# Editing a nanobody against a Tir chaperone family protein

The target is a bacterial protein of the Tir chaperone family, possibly a single domain of it.

Target sequence: MVRHPEAPMENPKIAQVNNFIRQFSEQLGIPLRPVDESGFTYIARGSATLGINVFPEQNVLIFLAFIMDLPEKKQLPLFSKLLELNLLKTKDGAFAVDFTEKKIYLRALRGLEGLDYPEFVDLVRTLSEVADEWDDKLKAEFPS

Starting nanobody: EVQLVESGGGLVQAGGSLRLSCVASGITSFSLRVAWYRQPPGNERDWVATIFTDLGNYADSVKGRFTVSRDNAKNTLYLQMNSLEPEDTATYYCWDNLRDIWGQGTLVTVSS

Backbone model:
Amino acid sequence: MVRHPEAPMENPKIAQVNNFIRQFSEQLGIPLRPVDESGFTYIARGSATLGINVFPEQNVLIFLAFIMDLPEKKQLPLFSKLLELNLLKTKDGAFAVDFTEKKIYLRALRGLEGLDYPEFVDLVRTLSEVADEWDDKLKAEFPS
Amino acid sequence: EVQLVESGGGLVQAGGSLRLSCVASGITSFSLRVAWYRQPPGNERDWVATIFTDLGNYADSVKGRFTVSRDNAKNTLYLQMNSLEPEDTATYYCWDNLRDIWGQGTLVTVSS
Repeated sequence: MVRHPEAPMENPKIAQVNNFIRQFSEQLGIPLRPVDESGFTYIARGSATLGINVFPEQNVLIFLAFIMDLPEKKQLPLFSKLLELNLLKTKDGAFAVDFTEKKIYLRALRGLEGLDYPEFVDLVRTLSEVADEWDDKLKAEFPS
Repeated sequence: EVQLVESGGGLVQAGGSLRLSCVASGITSFSLRVAWYRQPPGNERDWVATIFTDLGNYADSVKGRFTVSRDNAKNTLYLQMNSLEPEDTATYYCWDNLRDIWGQGTLVTVSS
């Protein structure tokens, strides 16, 4: 009988992040989705959904959370608010506007080199908290 | 409603190039994370490439030959295919991951 010691080779960077996700799932006691073949997963906690995107060739991890649709009115006051929040409240992340899709996201980029499990969990928790706090506040202040 | 329409397929000689386009209608358009898949004749769909913002991930079989890109002003996703091989013969589909919407596909045939 022949063993398959090299059954489907997972990219080392995907494996790194999947190892973090597995550890986090064990800590939480709930199943979490692994990173798929294209480098994507998400973590849904309460009302917040944090996308996690792995780019092995660039050696980076990008977190993305949807905040709100871009409203038709009061865009200058909104953008001013977002810039202020980026300085004061978003720590490792930043709000960003996608003018093509007309959406506002919270985004963070982290290099994979030297990233360990505690840092990964801290990013997930911090970004989820910022997204959860500000999605409703921004929508209430700047309604569609 | 949101629809995805691929174009640019056709018959090409081995070693040739093609550029596929995927146009989203319905204006709210592509999510930030969009992909190309292909289905060779008689086979299942295989992942080809994914683009997230301006960053691409590629299947090993196409790395260095294919480039995925997007033109936000035109709401269009592109797949530039160079150094085509007969094994690249397939129907190519674009997929908006968030909306779980597929295009109708465009056939690429690479002849020897």

The site is a patch of strands, including target F40, N53, F55, I62, L64 and Y105, bordered by loops carrying E37, S38, E57, Q58, T100 and E101. Numbering runs sequentially along each chain and follows no antibody scheme. All structures and binding outcomes here come from computer prediction, and none is measured.

Each round edits the nanobody's working design, the best so far, and is compared with it.

## R to N at position 33

In CDR1, R33 hydrogen-bonds to target S38 and rests against target F40. How does a shorter, neutral side chain fare?

Predicted binding is weaker, and the edit is dropped. No reliable pose emerges, but asparagine may be too short to cover the aromatic ring.

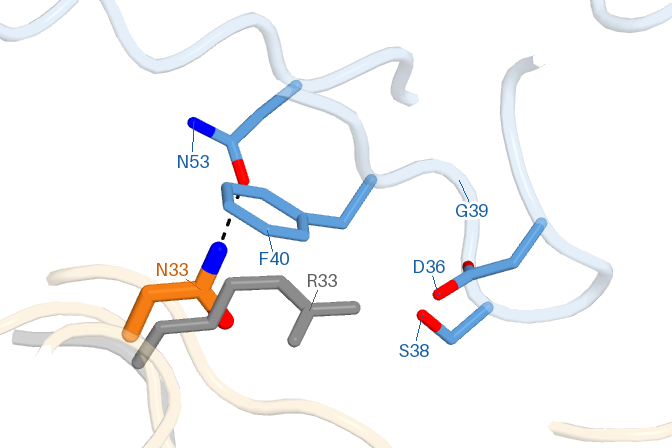
R to N at position 33 near target S38, F40 and N53, with the old side chain gray, the new one orange and target residues blue. Throughout, dashed lines are the polar contacts of just the one model drawn; only those that persist from model to model count as bonds in the text.

## S to T at position 31, N to L at position 97

S31 in CDR1 grazes target E101, while N97 in CDR3 grazes target F40. What happens when both become more hydrophobic?

The pair underperforms in silico and is discarded. The placement is too uncertain to read contacts or blame either edit.

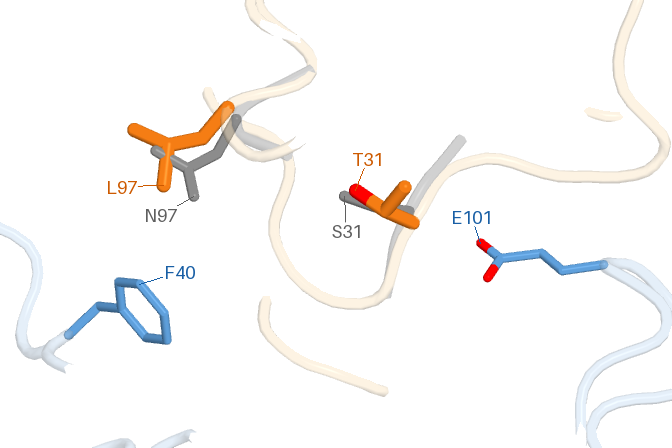
S to T at position 31 and N to L at position 97, overlaid on the earlier pose beside target F40 and E101.

## L to I at position 98

L98 in CDR3 has no consistent target contact. Can moving its branch point matter?

The variant is predicted to bind more tightly and becomes the working design. I98 also lacks consistent contact, although binder S29 now meets target T100. Branching near the backbone may shape the loop, but the contacts give no clear explanation.

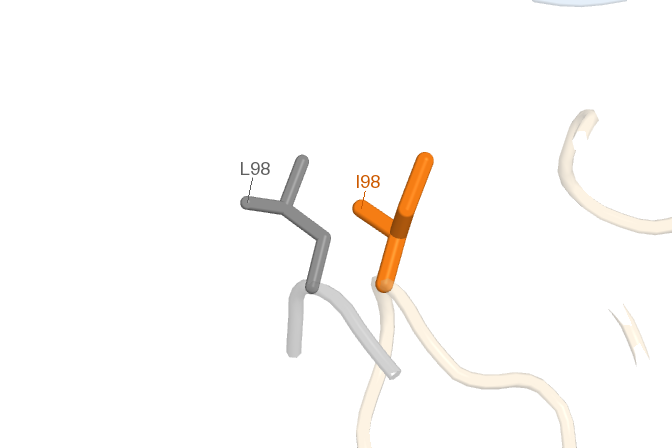
L to I at position 98, with no target residue close enough to draw.

## G to T at position 56

G56 in CDR2 brushes target Q58. What does adding a side chain do?

It is predicted to improve binding and is kept. T56 makes a backbone hydrogen bond to target Q58. Binder W47 gains one to target E37, while binder N57 loses its bond to target V54. Replacing flexible glycine may steady the loop.

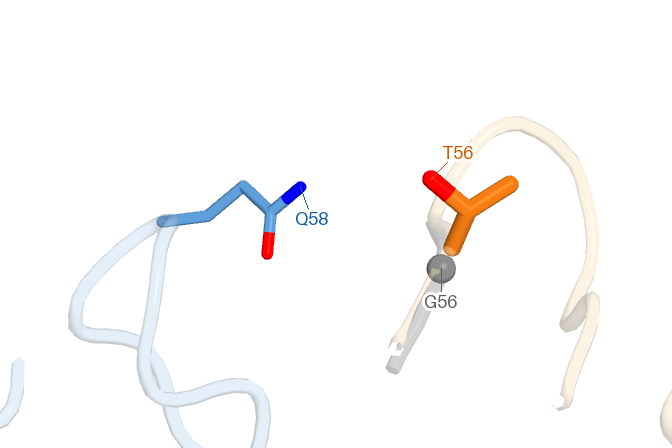
G to T at position 56 beside target Q58.

## F to L at position 30, L to I at position 32, R to K at position 99

F30 skims target E101, L32 lies against target L64 and Y105, and R99 forms a salt bridge with target E101. How do these edits fare together?

The trio outperforms in silico and is carried forward. L30 still skims target E101, K99 keeps the salt bridge, and I32 lightly touches target L64, D98 and Y105. Binder N97 settles against target F40, while binder S29 leaves target T100. No single edit can be credited.

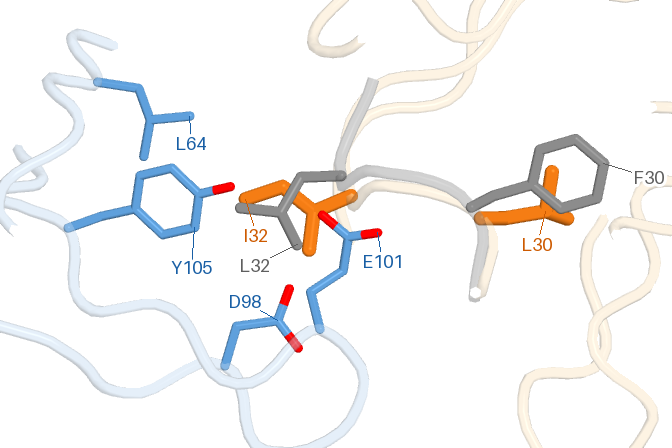
L to I at position 32 and F to L at position 30, with target L64, D98, E101 and Y105.

## N to S at position 57

N57 in CDR2 hydrogen-bonds to the backbone of target S38 and contacts target F55. What follows from shortening it?

Predicted binding is about the same, so N57 stays. Serine keeps the target F55 contact and bonds to target E57 instead, plausibly an even trade.

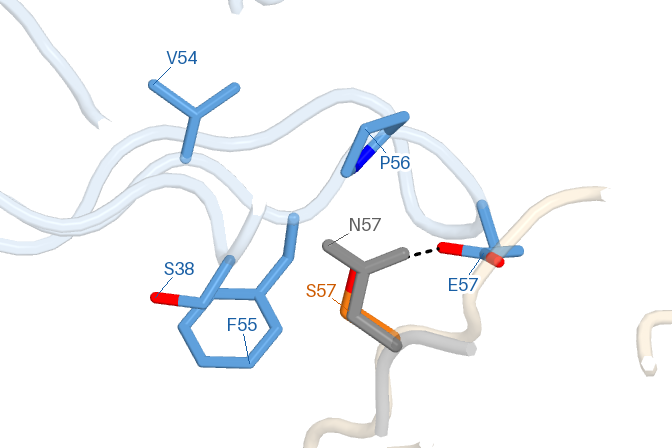
N to S at position 57 near target S38, F55 and E57.

## T to Y at position 56

T56 has its backbone hydrogen bond to target Q58. How does an aromatic ring compare?

The two perform alike in silico, and threonine remains. Y56 leans on target Q58 without that bond, and binder S29 gains hydrogen bonds to target E101. Since both side chains serve, the earlier gain may owe more to losing glycine than to a particular bond.

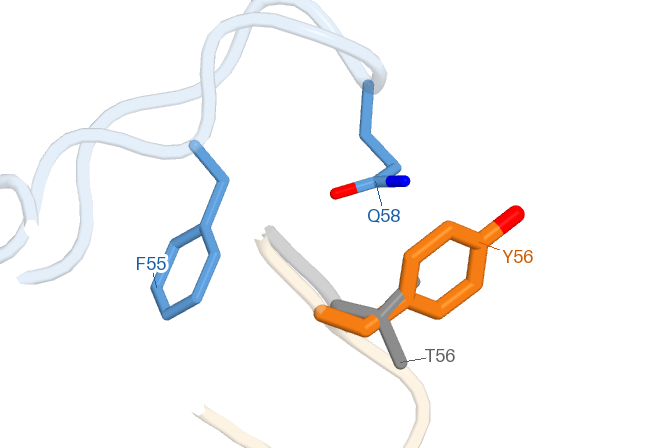
T to Y at position 56 beside target F55 and Q58.

## F to P at position 52, N to Y at position 57

F52 in CDR2 covers target N53, F55, I62 and L64, while N57 contacts target S38 and F55. What does changing both do?

The variant is predicted to bind much more weakly and is rejected. It has no trustworthy pose. Proline could distort the backbone and tyrosine could crowd the site, but their effects cannot be separated.

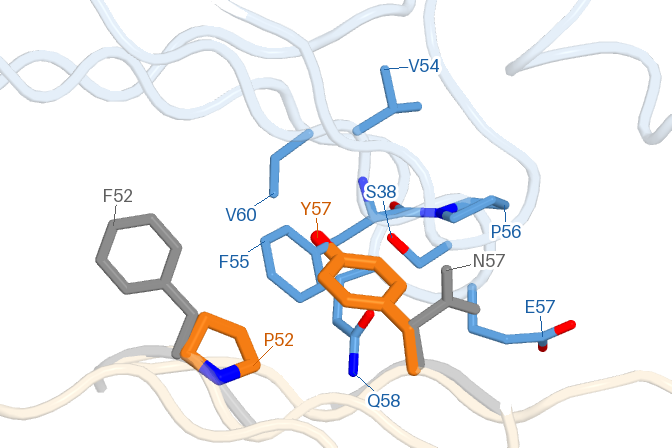
F to P at position 52 and N to Y at position 57, overlaid on the earlier pose near target S38, F55 and Q58.

## R to W at position 33, F to L at position 52

R33 lies on target F40, and F52 covers target N53, F55, I62 and L64. What if one gains a ring system and the other loses its ring?

Predicted binding is stronger, and both edits enter the working design. W33 spreads across target F40, G51, N53 and L64, while L52 retains target F55 and I62. Binder I32 also packs against target D98, and binder W95 against target F40. The edits may be complementary, with tryptophan covering surface that the smaller leucine vacates.

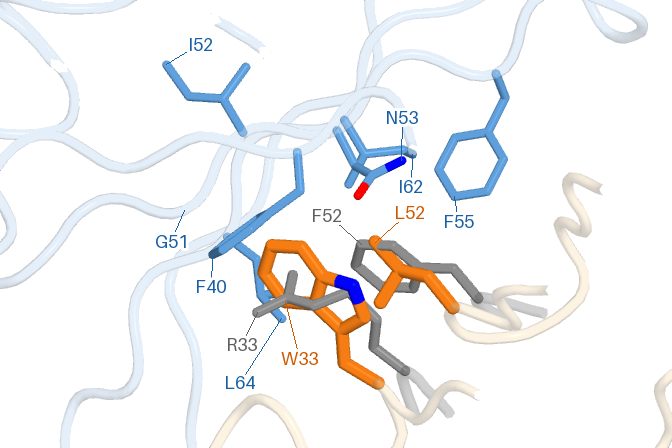
R to W at position 33 and F to L at position 52, over target F40, G51, N53, F55, I62 and L64.

## T to D at position 53, N to S at position 57, N to H at position 97

T53 in CDR2 makes no lasting contact, N57 engages target S38 and F55, and N97 touches target F40. Do these polar substitutions shift the balance?

They leave predicted binding essentially unchanged and are not adopted. D53 only grazes target R107, S57 keeps target F55 but loses the hydrogen bond, and H97 stays on target F40. Binder T50 gains contact with target F55. The main packing seems preserved.

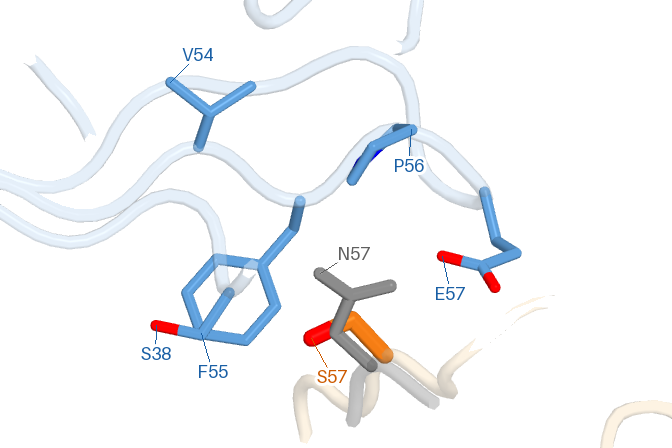
N to S at position 57 near target S38, V54 and F55.

## S to F at position 29, I to L at position 98

S29 in CDR1 brushes target T100 and E101, and I98 now sits against target Y105. What comes of editing both?

The combination is predicted to impair binding severely and is dropped. F29 contacts target T100 and L98 keeps target Y105, but binder W95 and N97 lose target F40, and binder W33 loses target G51. Either edit might shift the nanobody, and round 3 already favored isoleucine over leucine.

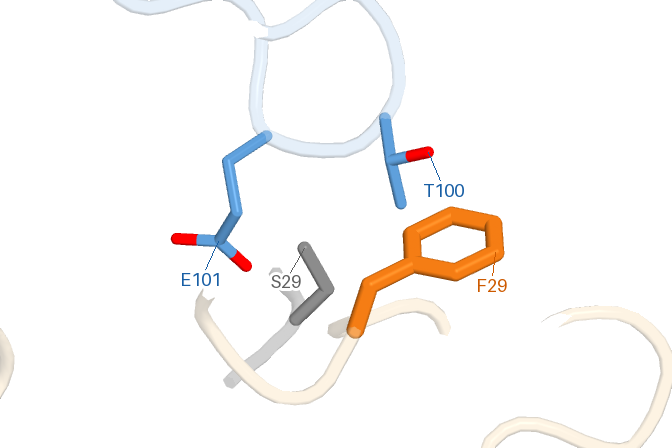
S to F at position 29 beside target T100 and E101.

## L to W at position 52

L52 rests on target F55 and I62. How does a larger hydrophobic side chain fare?

Predicted binding is far weaker, so leucine stays. W52 keeps those contacts and adds target L64, but binder T56 loses its backbone bond to target Q58. With binder W33 already on target L64, another tryptophan probably crowds the patch. Touching more residues need not mean fitting better.

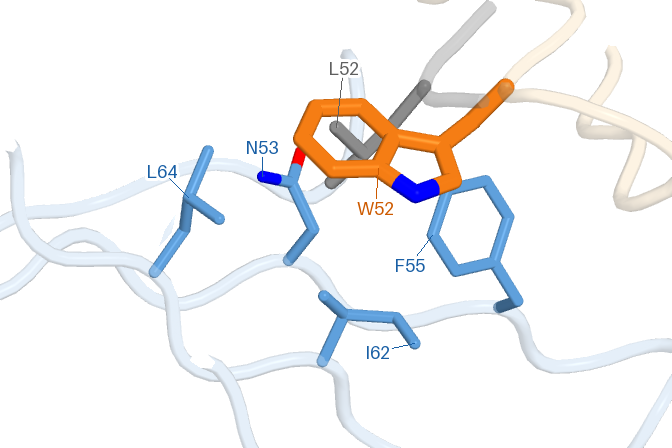
L to W at position 52 among target N53, F55, I62 and L64.

## I to V at position 98

I98 contacts target Y105. Does removing a carbon matter?

Little changes in predicted binding, and I98 is retained. Valine still reaches target Y105, presumably because it shares isoleucine's nonpolar character and branching near the backbone.

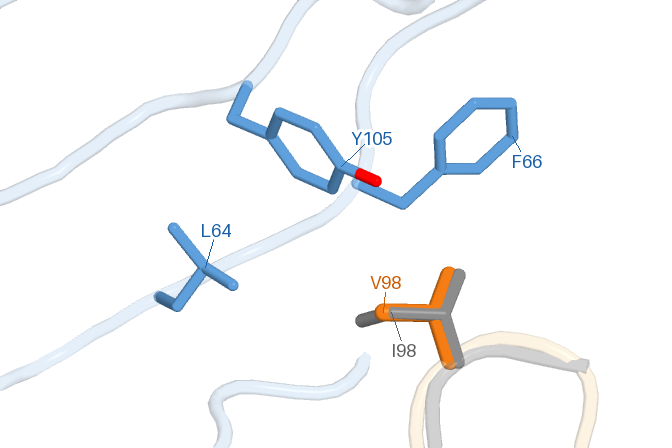
I to V at position 98 near target L64, F66 and Y105.

## N to H at position 97

N97 lies against target F40. What does histidine do on its own?

It roughly ties in silico, so asparagine remains. H97 holds the same contact while binder W95 loses target F40, suggesting no net gain in coverage.

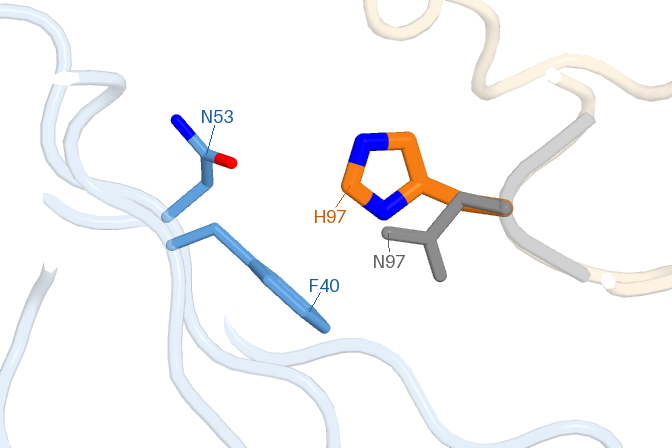
N to H at position 97 near target F40 and N53.

## I to T at position 98

I98 sits on target Y105. How does a polar, branched side chain compare?

This variant is predicted to bind more weakly and is set aside. T98 contacts target K103 instead. Despite some new contacts elsewhere, binder I32 loses its packing on target L64 and D98, and binder W33 loses target G51. Threonine is shaped like valine, so its hydroxyl is the likely problem.

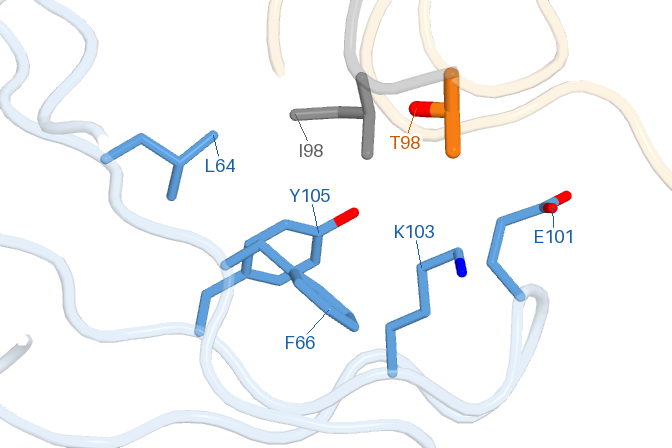
I to T at position 98 near target L64, F66, K103 and Y105.

## I to L at position 32

I32 packs against target L64, D98 and Y105. What does restoring leucine do?

Predicted binding holds steady, and I32 stays. L32 keeps target D98 and Y105 but loses L64. Either isomer appears to suit this spot.

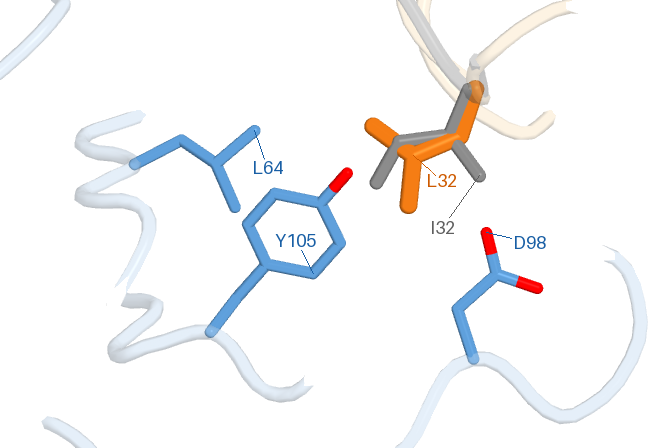
I to L at position 32 with target L64, D98 and Y105.

## T to I at position 28, L to I at position 30, W to R at position 33

T28 and L30 both graze target E101, while W33 spans target F40, G51, N53 and L64. How does this CDR1 variant compare?

It underperforms in silico and is not kept. Neither isoleucine makes steady contact. R33 touches target F40 and hydrogen-bonds to N53 but misses G51 and L64. Binder W95 loses target F40, while binder S29 and S31 gain hydrogen bonds at the rim. Losing tryptophan's broad face is a plausible cause, though not an isolated one.

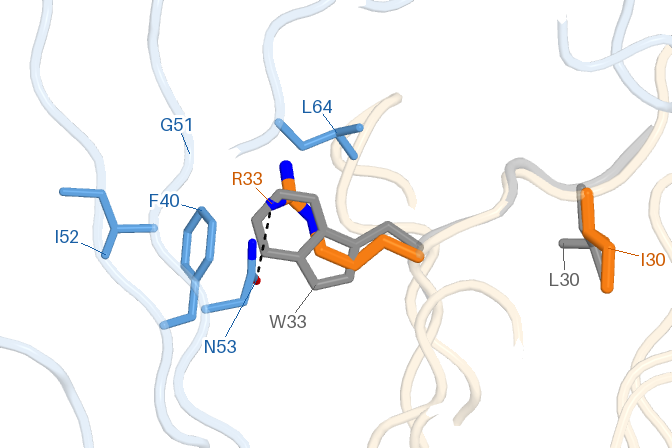
W to R at position 33 and L to I at position 30, with target F40, G51, N53 and L64.

## S to P at position 29, I to T at position 98

S29 lightly touches target T100 and E101, and I98 contacts target Y105. What happens with proline and threonine together?

The pair is predicted to impair binding and is discarded. P29 meets target T100, and T98 again moves to target K103. Binder I32 and W33 lose the same contacts as in round 15, so threonine may be enough to explain the result.

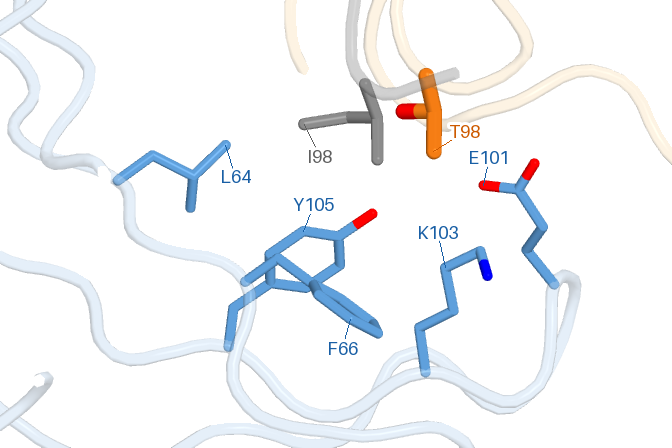
I to T at position 98 beside target L64, E101, K103 and Y105.

## What this target wants from a binder

The best design overall comes from round 9 and carries the edits of rounds 3, 4, 5 and 9. It is predicted to bind much more tightly than the starting nanobody, with a confidently modelled interface.

Final sequence: EVQLVESGGGLVQAGGSLRLSCVASGITSLSIWVAWYRQPPGNERDWVATILTDLTNYADSVKGRFTVSRDNAKNTLYLQMNSLEPEDTATYYCWDNIKDIWGQGTLVTVSS

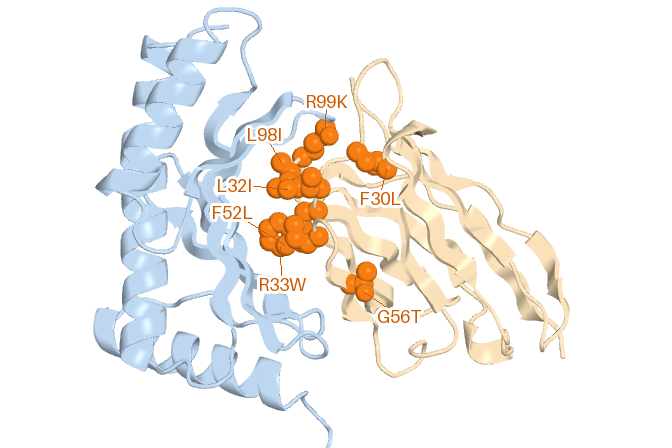
The final complex, with the target pale blue, the binder pale orange and side chains that differ from the start as orange spheres.

The predictions favor well-fitted hydrophobic coverage of the target's strands. That means a broad tryptophan at binder position 33 over target F40, paired with a modest leucine at 52 on target F55 and I62. They favor isoleucine or leucine at binder position 32, and isoleucine or valine at 98, both against target Y105. Binder L55, W95 and W47 add packing, though none is edited here.

Around the edge, threonine or tyrosine serves at binder position 56, asparagine or serine at 57, and asparagine or histidine at 97. Binder K63 and K99 form salt bridges with target E57 and E101, respectively.

The predictions disfavor asparagine at binder position 33, glycine at 56, threonine at 98 and tryptophan at 52 alongside W33. Proline at 52 with tyrosine at 57, and phenylalanine at 29 with leucine at 98, are also combinations to avoid.